Client: My target is triosephosphate isomerase from Betaproteobacteria: MRPKLVVGNWKMNGSRAGNATLVAGLLAGLDGANASCAVCVPAPYLPQCEQLLAGTPVAWGAQDVSQHASGAYTGEVSAAMLADFSCRYVIVGHSERRAYHGESSELVAHKAKAALEAGLTPIVCVGETLDQREAGQTASVVGSQLAAVLELLDDAQVEKIVVAYEPVWAIGTGRNATPEMAQEVHAQLRMQLKERSVQAGASVAILYGGSMKPDNAKELMAQPDIDGGLVGGAALKAADFLAILHAA

My starting design is an 89-residue minibinder: QSPRERLLKRLQARAEELVEQAEAVEDEIEALDRELRRRRRERGDDDEDDDDEEEREIRRERRRLARIEARLQAQLMRTARRILALRAQ

Predicted complex (target, then binder):
């Protein structure tokens, strides 16, 4: 049985004071949770996360990474810099970056590889738009997005990734995939991992990145191939995030 | 239920109260920050030094709330560390 993982994606939210409250609330409420947890935060707050979370059960990570090791890439943050703050995770290919910044699946693959080479665990995001879903293209879209990453990685690296399925039409809209709709795509992604590596199919966590909330988390995580969540808005309040963690 | 389990439950309930209180104070601070930004936009550059008593009152209230928030956060972190220490035993 794969362990459950719940990752809070803070997106572009936070303040030094509010983060301290959120993190301390999480630490106080973890008892009895069956899932591992992490928070992925804006880069300025990585030092704060290290200070407050080191030695605790809560891991932390970043929301993006450069494919490049160093150099004239003003504004980018390298994987080595993230490792310098003891990040466990980094989100790559989030739908907002694909949509707003034009990130291609090839770029996402290179970001994932850079993260792995620095000892980070990339959370590889895949997902189809509403137009793609209505055109019957979900399977080909998510399959090609994951394939771009898997083609660049060796067998050992593939086993070390996390995948997040984001039905883009459901992100931030209050719409949600039914548990059955989400499971169908998660099962396809599982089979794609298995076809590449039996061990990756068995061990890689596939997270649901749509609208996971306290009231639907149990149903979603009861599905065979939904191993946890990449949680947005509900990750910004300790009570809501803890409720999701305890639903696992 | 053991004495350790009873203490953990009390500390967890206290932590929940502290989170709620800290979040409420942060909401008040954000509302004051929004009001300061609104007043700055409406006043314009020329009047910045002349109309300040209401802004000074807002800033005094903001400082008072920030001190309350800092106290709540210190109490919350101490409570969280006690919970973690008890679970490590």
């Amino acid at each position: 049985m794969r362990p459950k993982l719940v990752v809070g994606n803070w997106k572009m939210n936070g303040s030094r004071a509010g983060n301290a409250t959120l993190v301390a609330g999480l630490l106080a409420g973890l008892d009895g949770a069956n899932a591992s947890c992490a928070v992925c935060v804006p880069a300025p707050y990585l030092p704060q996360c290290e200070q407050l979370l080191a030695g605790t059960p809560v891991a932390w990570g970043a929301q993006d990474v450069s494919q490049h090791a160093s150099g004239a890439y003003t504004g980018e943050v390298s994987a080595a810099m993230l490792a310098d703050f003891s990040c466990r995770y980094v989100i790559v290919g989030h739908s907002e970056r694909r949509a707003y910044h034009g990130e291609s699946s090839e770029l996402v693959a290179h970001k994932a590889k850079a993260a792995l080479e620095a000892g980070l665990t990339p959370i590889v995001c895949v997902g189809e738009t509403l137009d793609q879903r209505e055109a019957g293209q979900t399977a080909s879209v998510v399959g090609s997005q994951l394939a771009a990453v898997l083609e660049l990685l060796d067998d050992a690296q593939v086993e070390k990734i996390v995948v997040a399925y984001e039905p883009v039409w459901a992100i931030g809209t209050g719409r949600n995939a039914t548990p059955e709709m989400a499971q169908e795509v998660h099962a396809q992604l599982r089979m794609q991992l298995k076809e590449r590596s039996v061990q990756a199919g068995a061990s890689v966590a596939i997270l649901y990145g749509g609208s996971m909330k306290p009231d639907n988390a149990k149903e979603l995580m009861a599905q065979p191939d939904i191993d946890g969540g990449l949680v947005g808005g509900a990750a910004l309040k300790a009570a809501d995030f803890l409720a999701i963690l305890h639903a696992a | 239920q053991s004495p350790r389990e009873r203490l953990l439950k009390r500390l967890q309930a206290r932590a929940e109260e502290l989170v709620e209180q800290a979040e409420a104070v942060e909401d008040e601070i954000e509302a004051l920050d929004r009001e300061l930004r609104r007043r700055r936009r409406e006043r314009g550059d020329d009047d910045e030094d002349d109309d300040d008593e209401e802004e000074r009152e807002i800033r005094r209230e903001r400082r008072r709330l920030a001190r309350i928030e800092a106290r709540l956060q210190a109490q919350l972190m101490r409570t969280a560390r006690r919970i973690l220490a008890l679970r490590a035993q």

How does it sit?

Consultant: All structures and outcomes here come from computation, not experiment. The binder's second helix supplies most contacts, running from target Ala17 and Thr21 past Ala24, Leu27 and Ala28 to Asp31. Its first helix also meets target Thr21. Each design is compared with the best so far, the parent sequence.

Client: What about A22V+E26L+E69S? Ala22 rests on target Thr21, and both glutamates graze target Ala17.

Consultant: It is predicted to diminish binding. Val22 keeps its contact and Leu26 meets target Ala17, while Ser69 loses touch. No single substitution can be blamed.

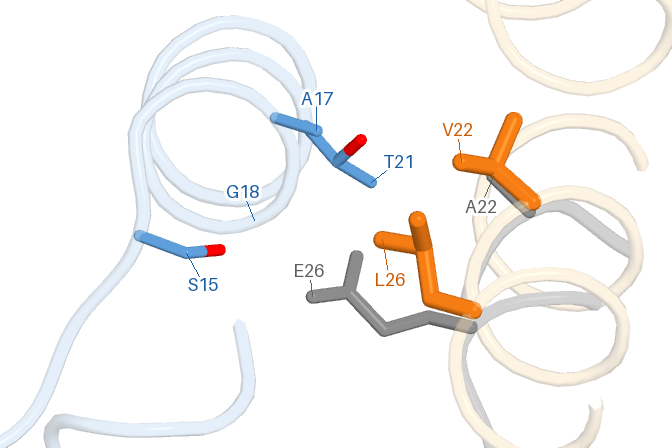
E26L and A22V near target Ala17 and Thr21, with old side chains gray, new ones orange and target residues blue. These views use one predicted model apiece and draw its polar contacts as dashes; the description keeps to bonds found in a majority of the models.

Client: And E23L+A80V+L84F? Glu23 skims target Thr21, Ala80 lies against target Ala28, and Leu84 against target Leu27.

Consultant: This is expected to be a much weaker binder, with no reliable placement. Added bulk at 80 or 84 may hold the helices apart.

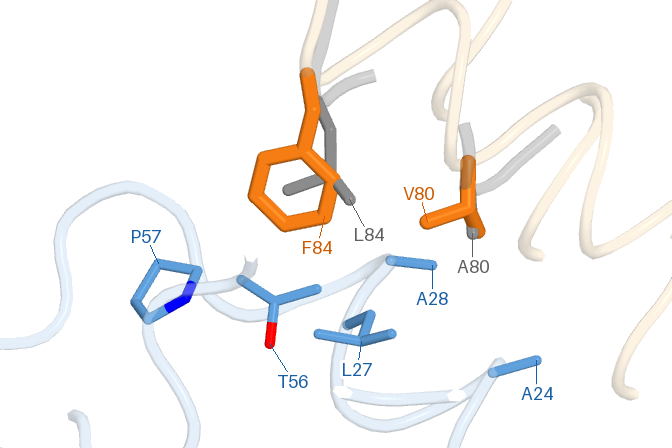
A80V and L84F near target Leu27 and Ala28.

Client: E26D+D27E+R81K? Glu26 brushes target Ala17, Asp27 brushes target Lys237, and Arg81 hydrogen-bonds to the backbone of target Leu52.

Consultant: The set is predicted to be neutral. Asp26 and Lys81 make no lasting contact, so the arginine's bond seems dispensable.

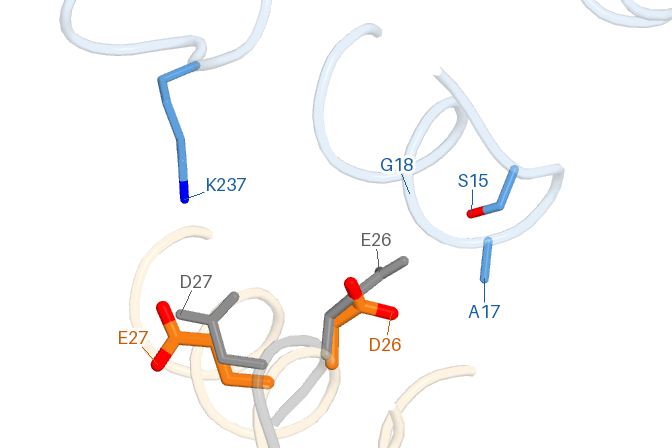
E26D and D27E near target Ala17 and Lys237.

Client: A15K+A22Q+A80Q? Ala22 meets target Thr21, while Ala80 and, faintly, Ala15 meet target Ala28.

Consultant: It is predicted to be strongly deleterious, and the docking becomes uncertain. Long polar side chains probably lack room in at least one of these spots.

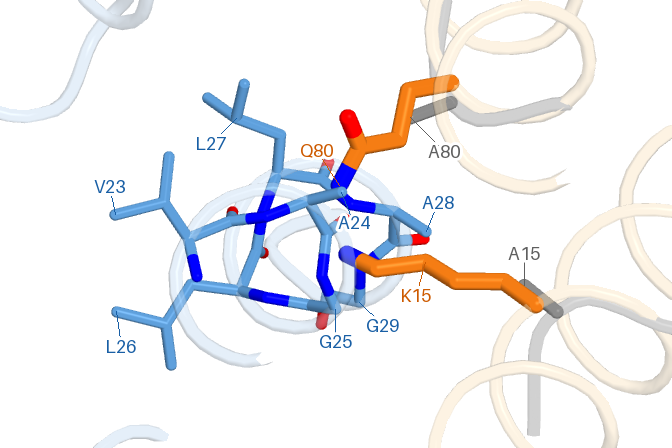
A80Q and A15K, overlaid on the parent's pose, near target Ala24 and Ala28.

Client: What does A80E do alone, at that contact with target Ala28?

Consultant: It is predicted to diminish binding sharply, leaving no dependable pose. Designs with valine and glutamine here fare similarly, suggesting that size matters, beyond any cost of burying a charge.

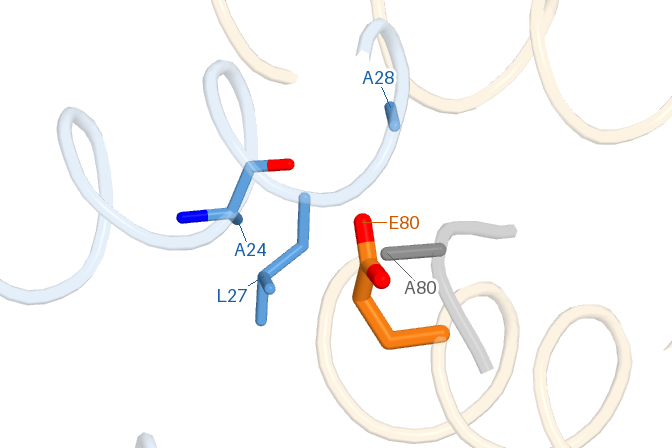
A80E near target Ala24, Leu27 and Ala28.

Client: L76V? Leu76 spans target Thr21 and Ala24.

Consultant: That is expected to be a weaker binder. Valine reaches only target Ala24, so it probably covers too little surface.

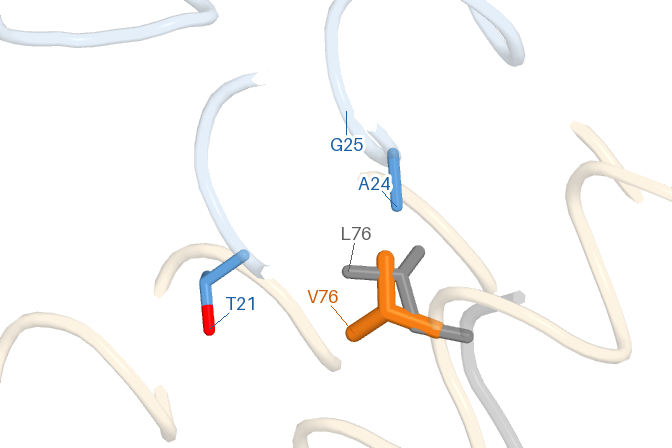
L76V near target Thr21 and Ala24.

Client: E17R+E26F+E69Q? Binder Glu17 has no stable contact, and the other two lie at the fringe, by target Ala17.

Consultant: Predicted binding is about unchanged. Phe26 settles on target Gly18 and Gln69 on target Ala17, so extra contacts need not bring a gain.

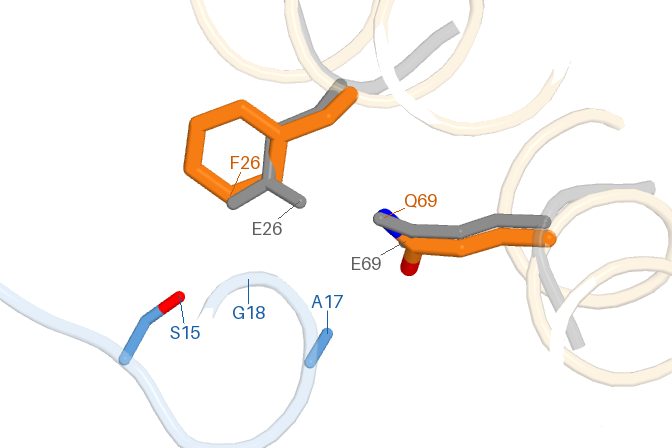
E26F and E69Q near target Ala17 and Gly18.

Client: R87Q? Arg87 hydrogen-bonds to the backbone of target Leu27 and leans on target Asp31.

Consultant: It is predicted to boost binding, and joins the parent sequence. Gln87 only grazes target Asp31, so its contacts don't explain the gain.

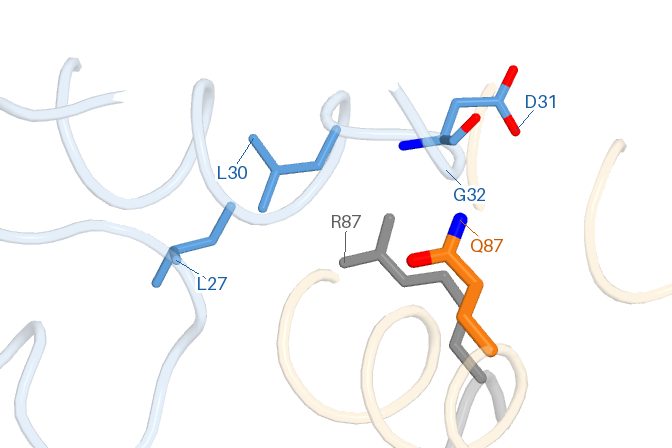
R87Q near target Leu27 and Asp31.

Client: L76T+L84I+Q87N? Leu76 covers target Thr21 and Ala24, Leu84 now nestles among target Leu27, Thr56 and Pro57, and Gln87 skims target Asp31.

Consultant: This is predicted to be strongly deleterious. Asn87 hydrogen-bonds to target Asp31, but Thr76 keeps only target Ala24, and Ile84 only target Leu27. Lost packing likely outweighs the new bond.

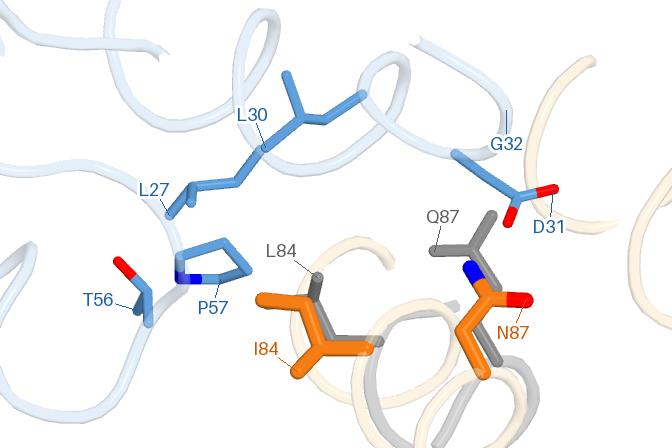
L84I and Q87N near target Leu27, Asp31 and Pro57.

Client: And L84G, removing the side chain from target Leu27, Thr56 and Pro57?

Consultant: A much weaker binder is expected. Gly84 holds no contact, and binder Met77 and Ala80 also lose target Leu27. The leucine appears to anchor this region, and glycine may loosen the helix too.

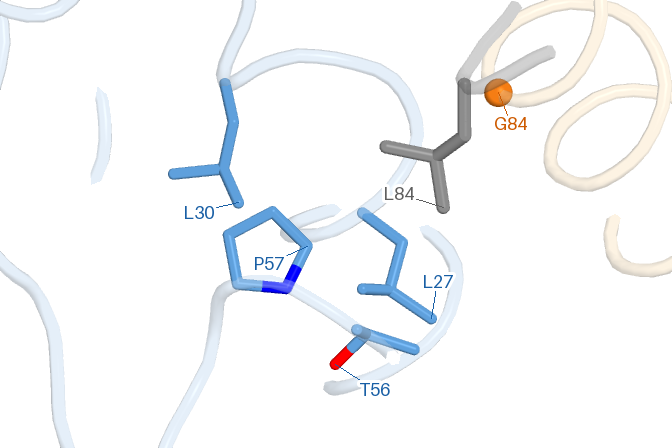
L84G near target Leu27, Thr56 and Pro57.

Client: V19S? Val19, on the first helix, lightly touches target Thr21 and Gly25.

Consultant: It is predicted to be deleterious. Serine brushes only target Thr21, perhaps leaving target Gly25 without nonpolar cover.

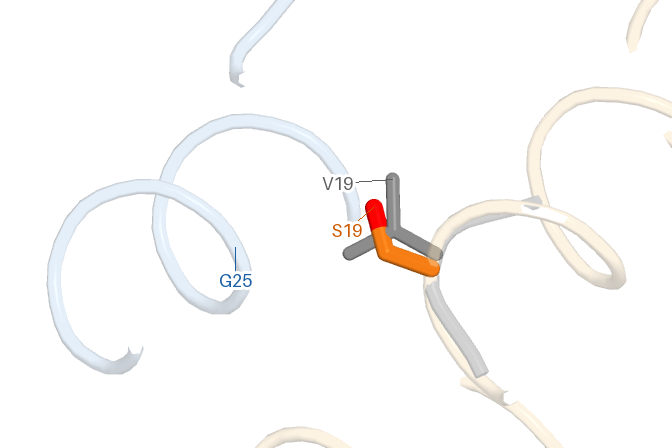
V19S near target Gly25.

Client: E26F alone? In this parent, Glu26 hydrogen-bonds to target Thr21.

Consultant: It is predicted to be neutral. The ring lies on target Ala17 and Gly18, plausibly trading the bond for packing of similar worth.

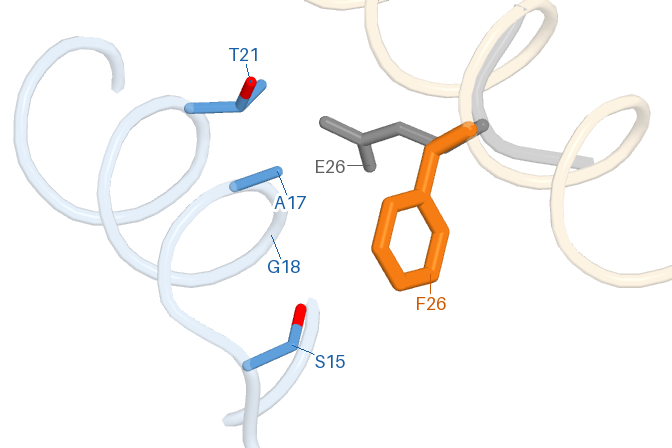
E26F near target Ala17, Gly18 and Thr21.

Client: E23R+E69Y+Q73E? Glu23 grazes target Thr21 and Lys237, and Glu69 target Ala17. Gln73 hydrogen-bonds to the target's Thr21 and Ala17 backbone.

Consultant: Predicted binding falls steeply, with no credible pose. Glutamate lacks the amide that donates to a backbone carbonyl, a possible cause, though the other substitutions may contribute.

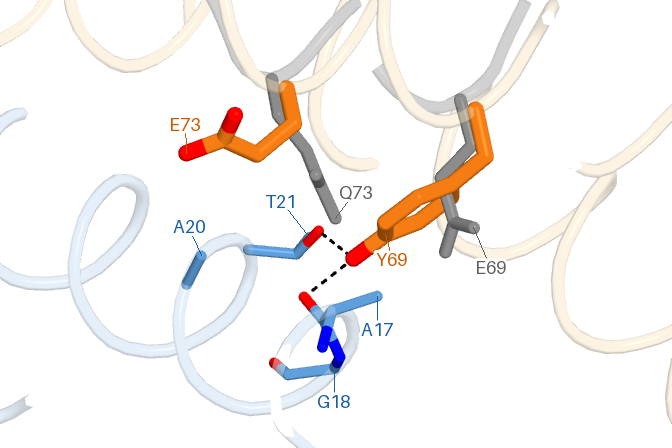
Q73E and E69Y near target Ala17 and Thr21.

Client: E69L+L76W+R81F? Glu69 skims target Ala17, Leu76 covers target Thr21 and Ala24, and Arg81 bonds to target Leu52.

Consultant: This is expected to be a far weaker binder, again without a trustworthy placement. Tryptophan may be too large against the target helix, but its effect isn't isolated.

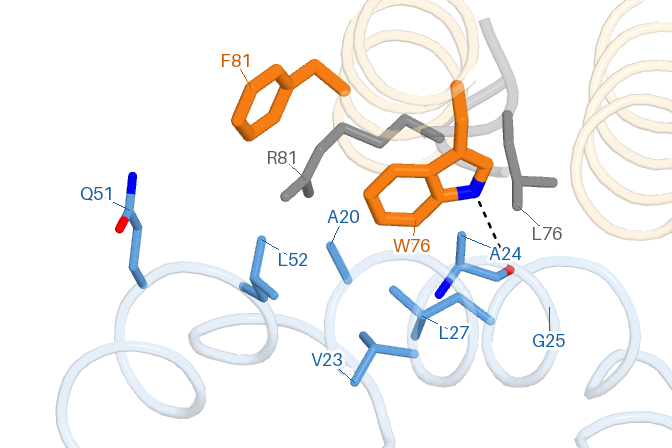
L76W and R81F near target Ala24 and Leu52.

Client: V19L, where valine just reaches target Thr21 and Gly25?

Consultant: It is predicted to be beneficial and is carried forward. Leu19 packs against target Gly25, probably filling space that glycine leaves open, which also fits the serine result. Target Thr21 gains packing from binder Glu26 while losing it from Ala22 and Leu76.

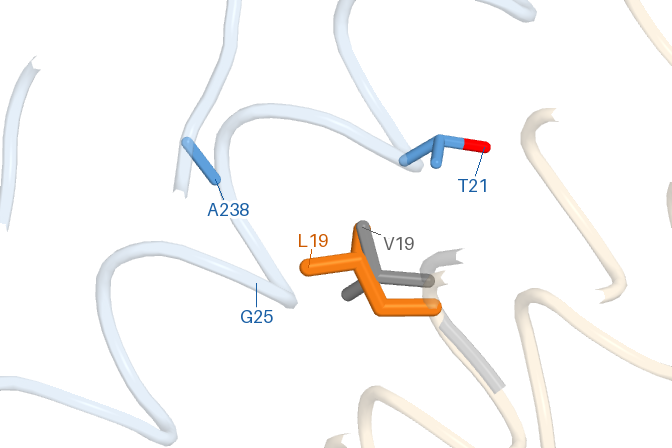
V19L near target Thr21 and Gly25.

Client: R41A? Arg41 lies farther along the first helix, clear of the target.

Consultant: It is predicted to be neutral, presumably because alanine is equally remote. The parent keeps arginine.

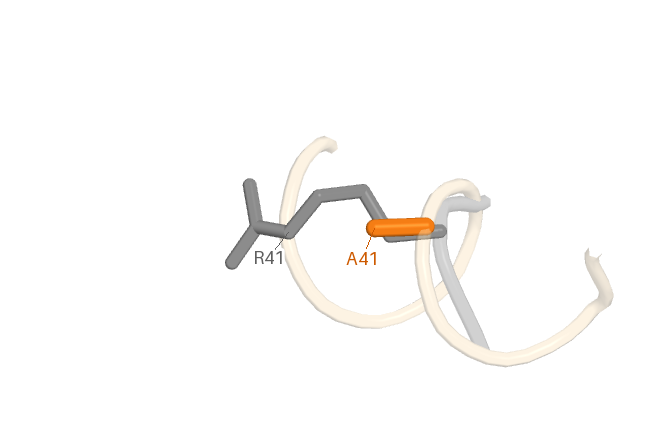
R41A, with no target residue close enough to draw.

Client: Q1M+E69L+Q73N? Gln1 has no steady partner, Glu69 brushes target Ala17 and Gly18, and Gln73 bonds to target Ala17 and Thr21.

Consultant: The combination is predicted to boost binding, and all three are kept. Leu69 rests on target Ala17, while Asn73 preserves the hydrogen bonds and packs against target Ala20 and Thr21. Met1 stays unengaged. Nonpolar cover beside a shorter amide may fit more snugly, but the credit can't be divided.

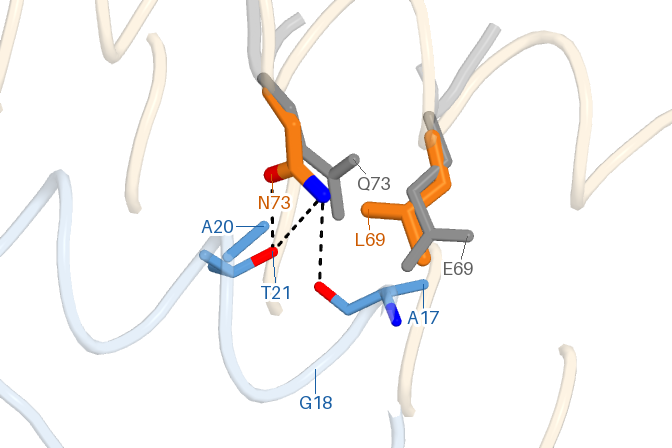
Q73N and E69L near target Ala17, Ala20 and Thr21.

Client: Which design is best overall?

Consultant: The one carrying Q1M+V19L+E69L+Q73N+R87Q, expected to be a much stronger binder than the start: MSPRERLLKRLQARAEELLEQAEAVEDEIEALDRELRRRRRERGDDDEDDDDEEEREIRRERRRLARILARLNAQLMRTARRILALQAQ

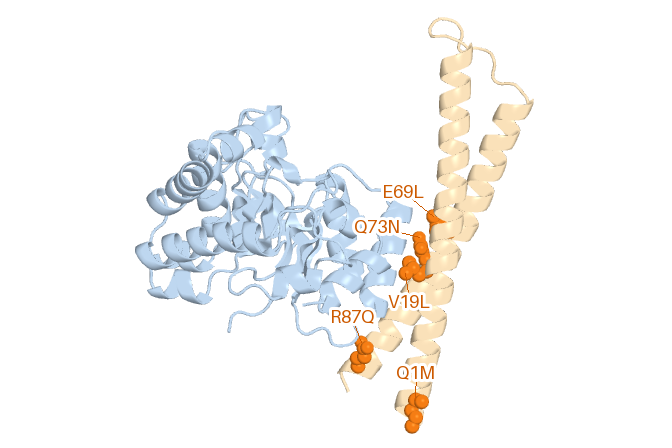
The final complex, with the target pale blue, the binder pale orange and substituted side chains as orange spheres.

Client: So what does this target want?

Consultant: The predictions favor close nonpolar packing along a target helix rich in small residues. That means a small alanine at binder position 80, Leu76 and Met77 over target Ala24, Leu19 over target Gly25, and Leu84 among target Leu27, Thr56 and Pro57.

At the ends they favor neutral amides: Asn73, accompanied by Leu69, bonding to target Ala17 and Thr21, and Gln87, which bonds to target Asp31 in the final model. Binder positions 26 and 41 look tolerant. The predictions argue against enlarging Ala80 or trimming side chains at 19, 76 and 84 and, less certainly, against an acid at 73 or large aromatics at 76, 81 and 84.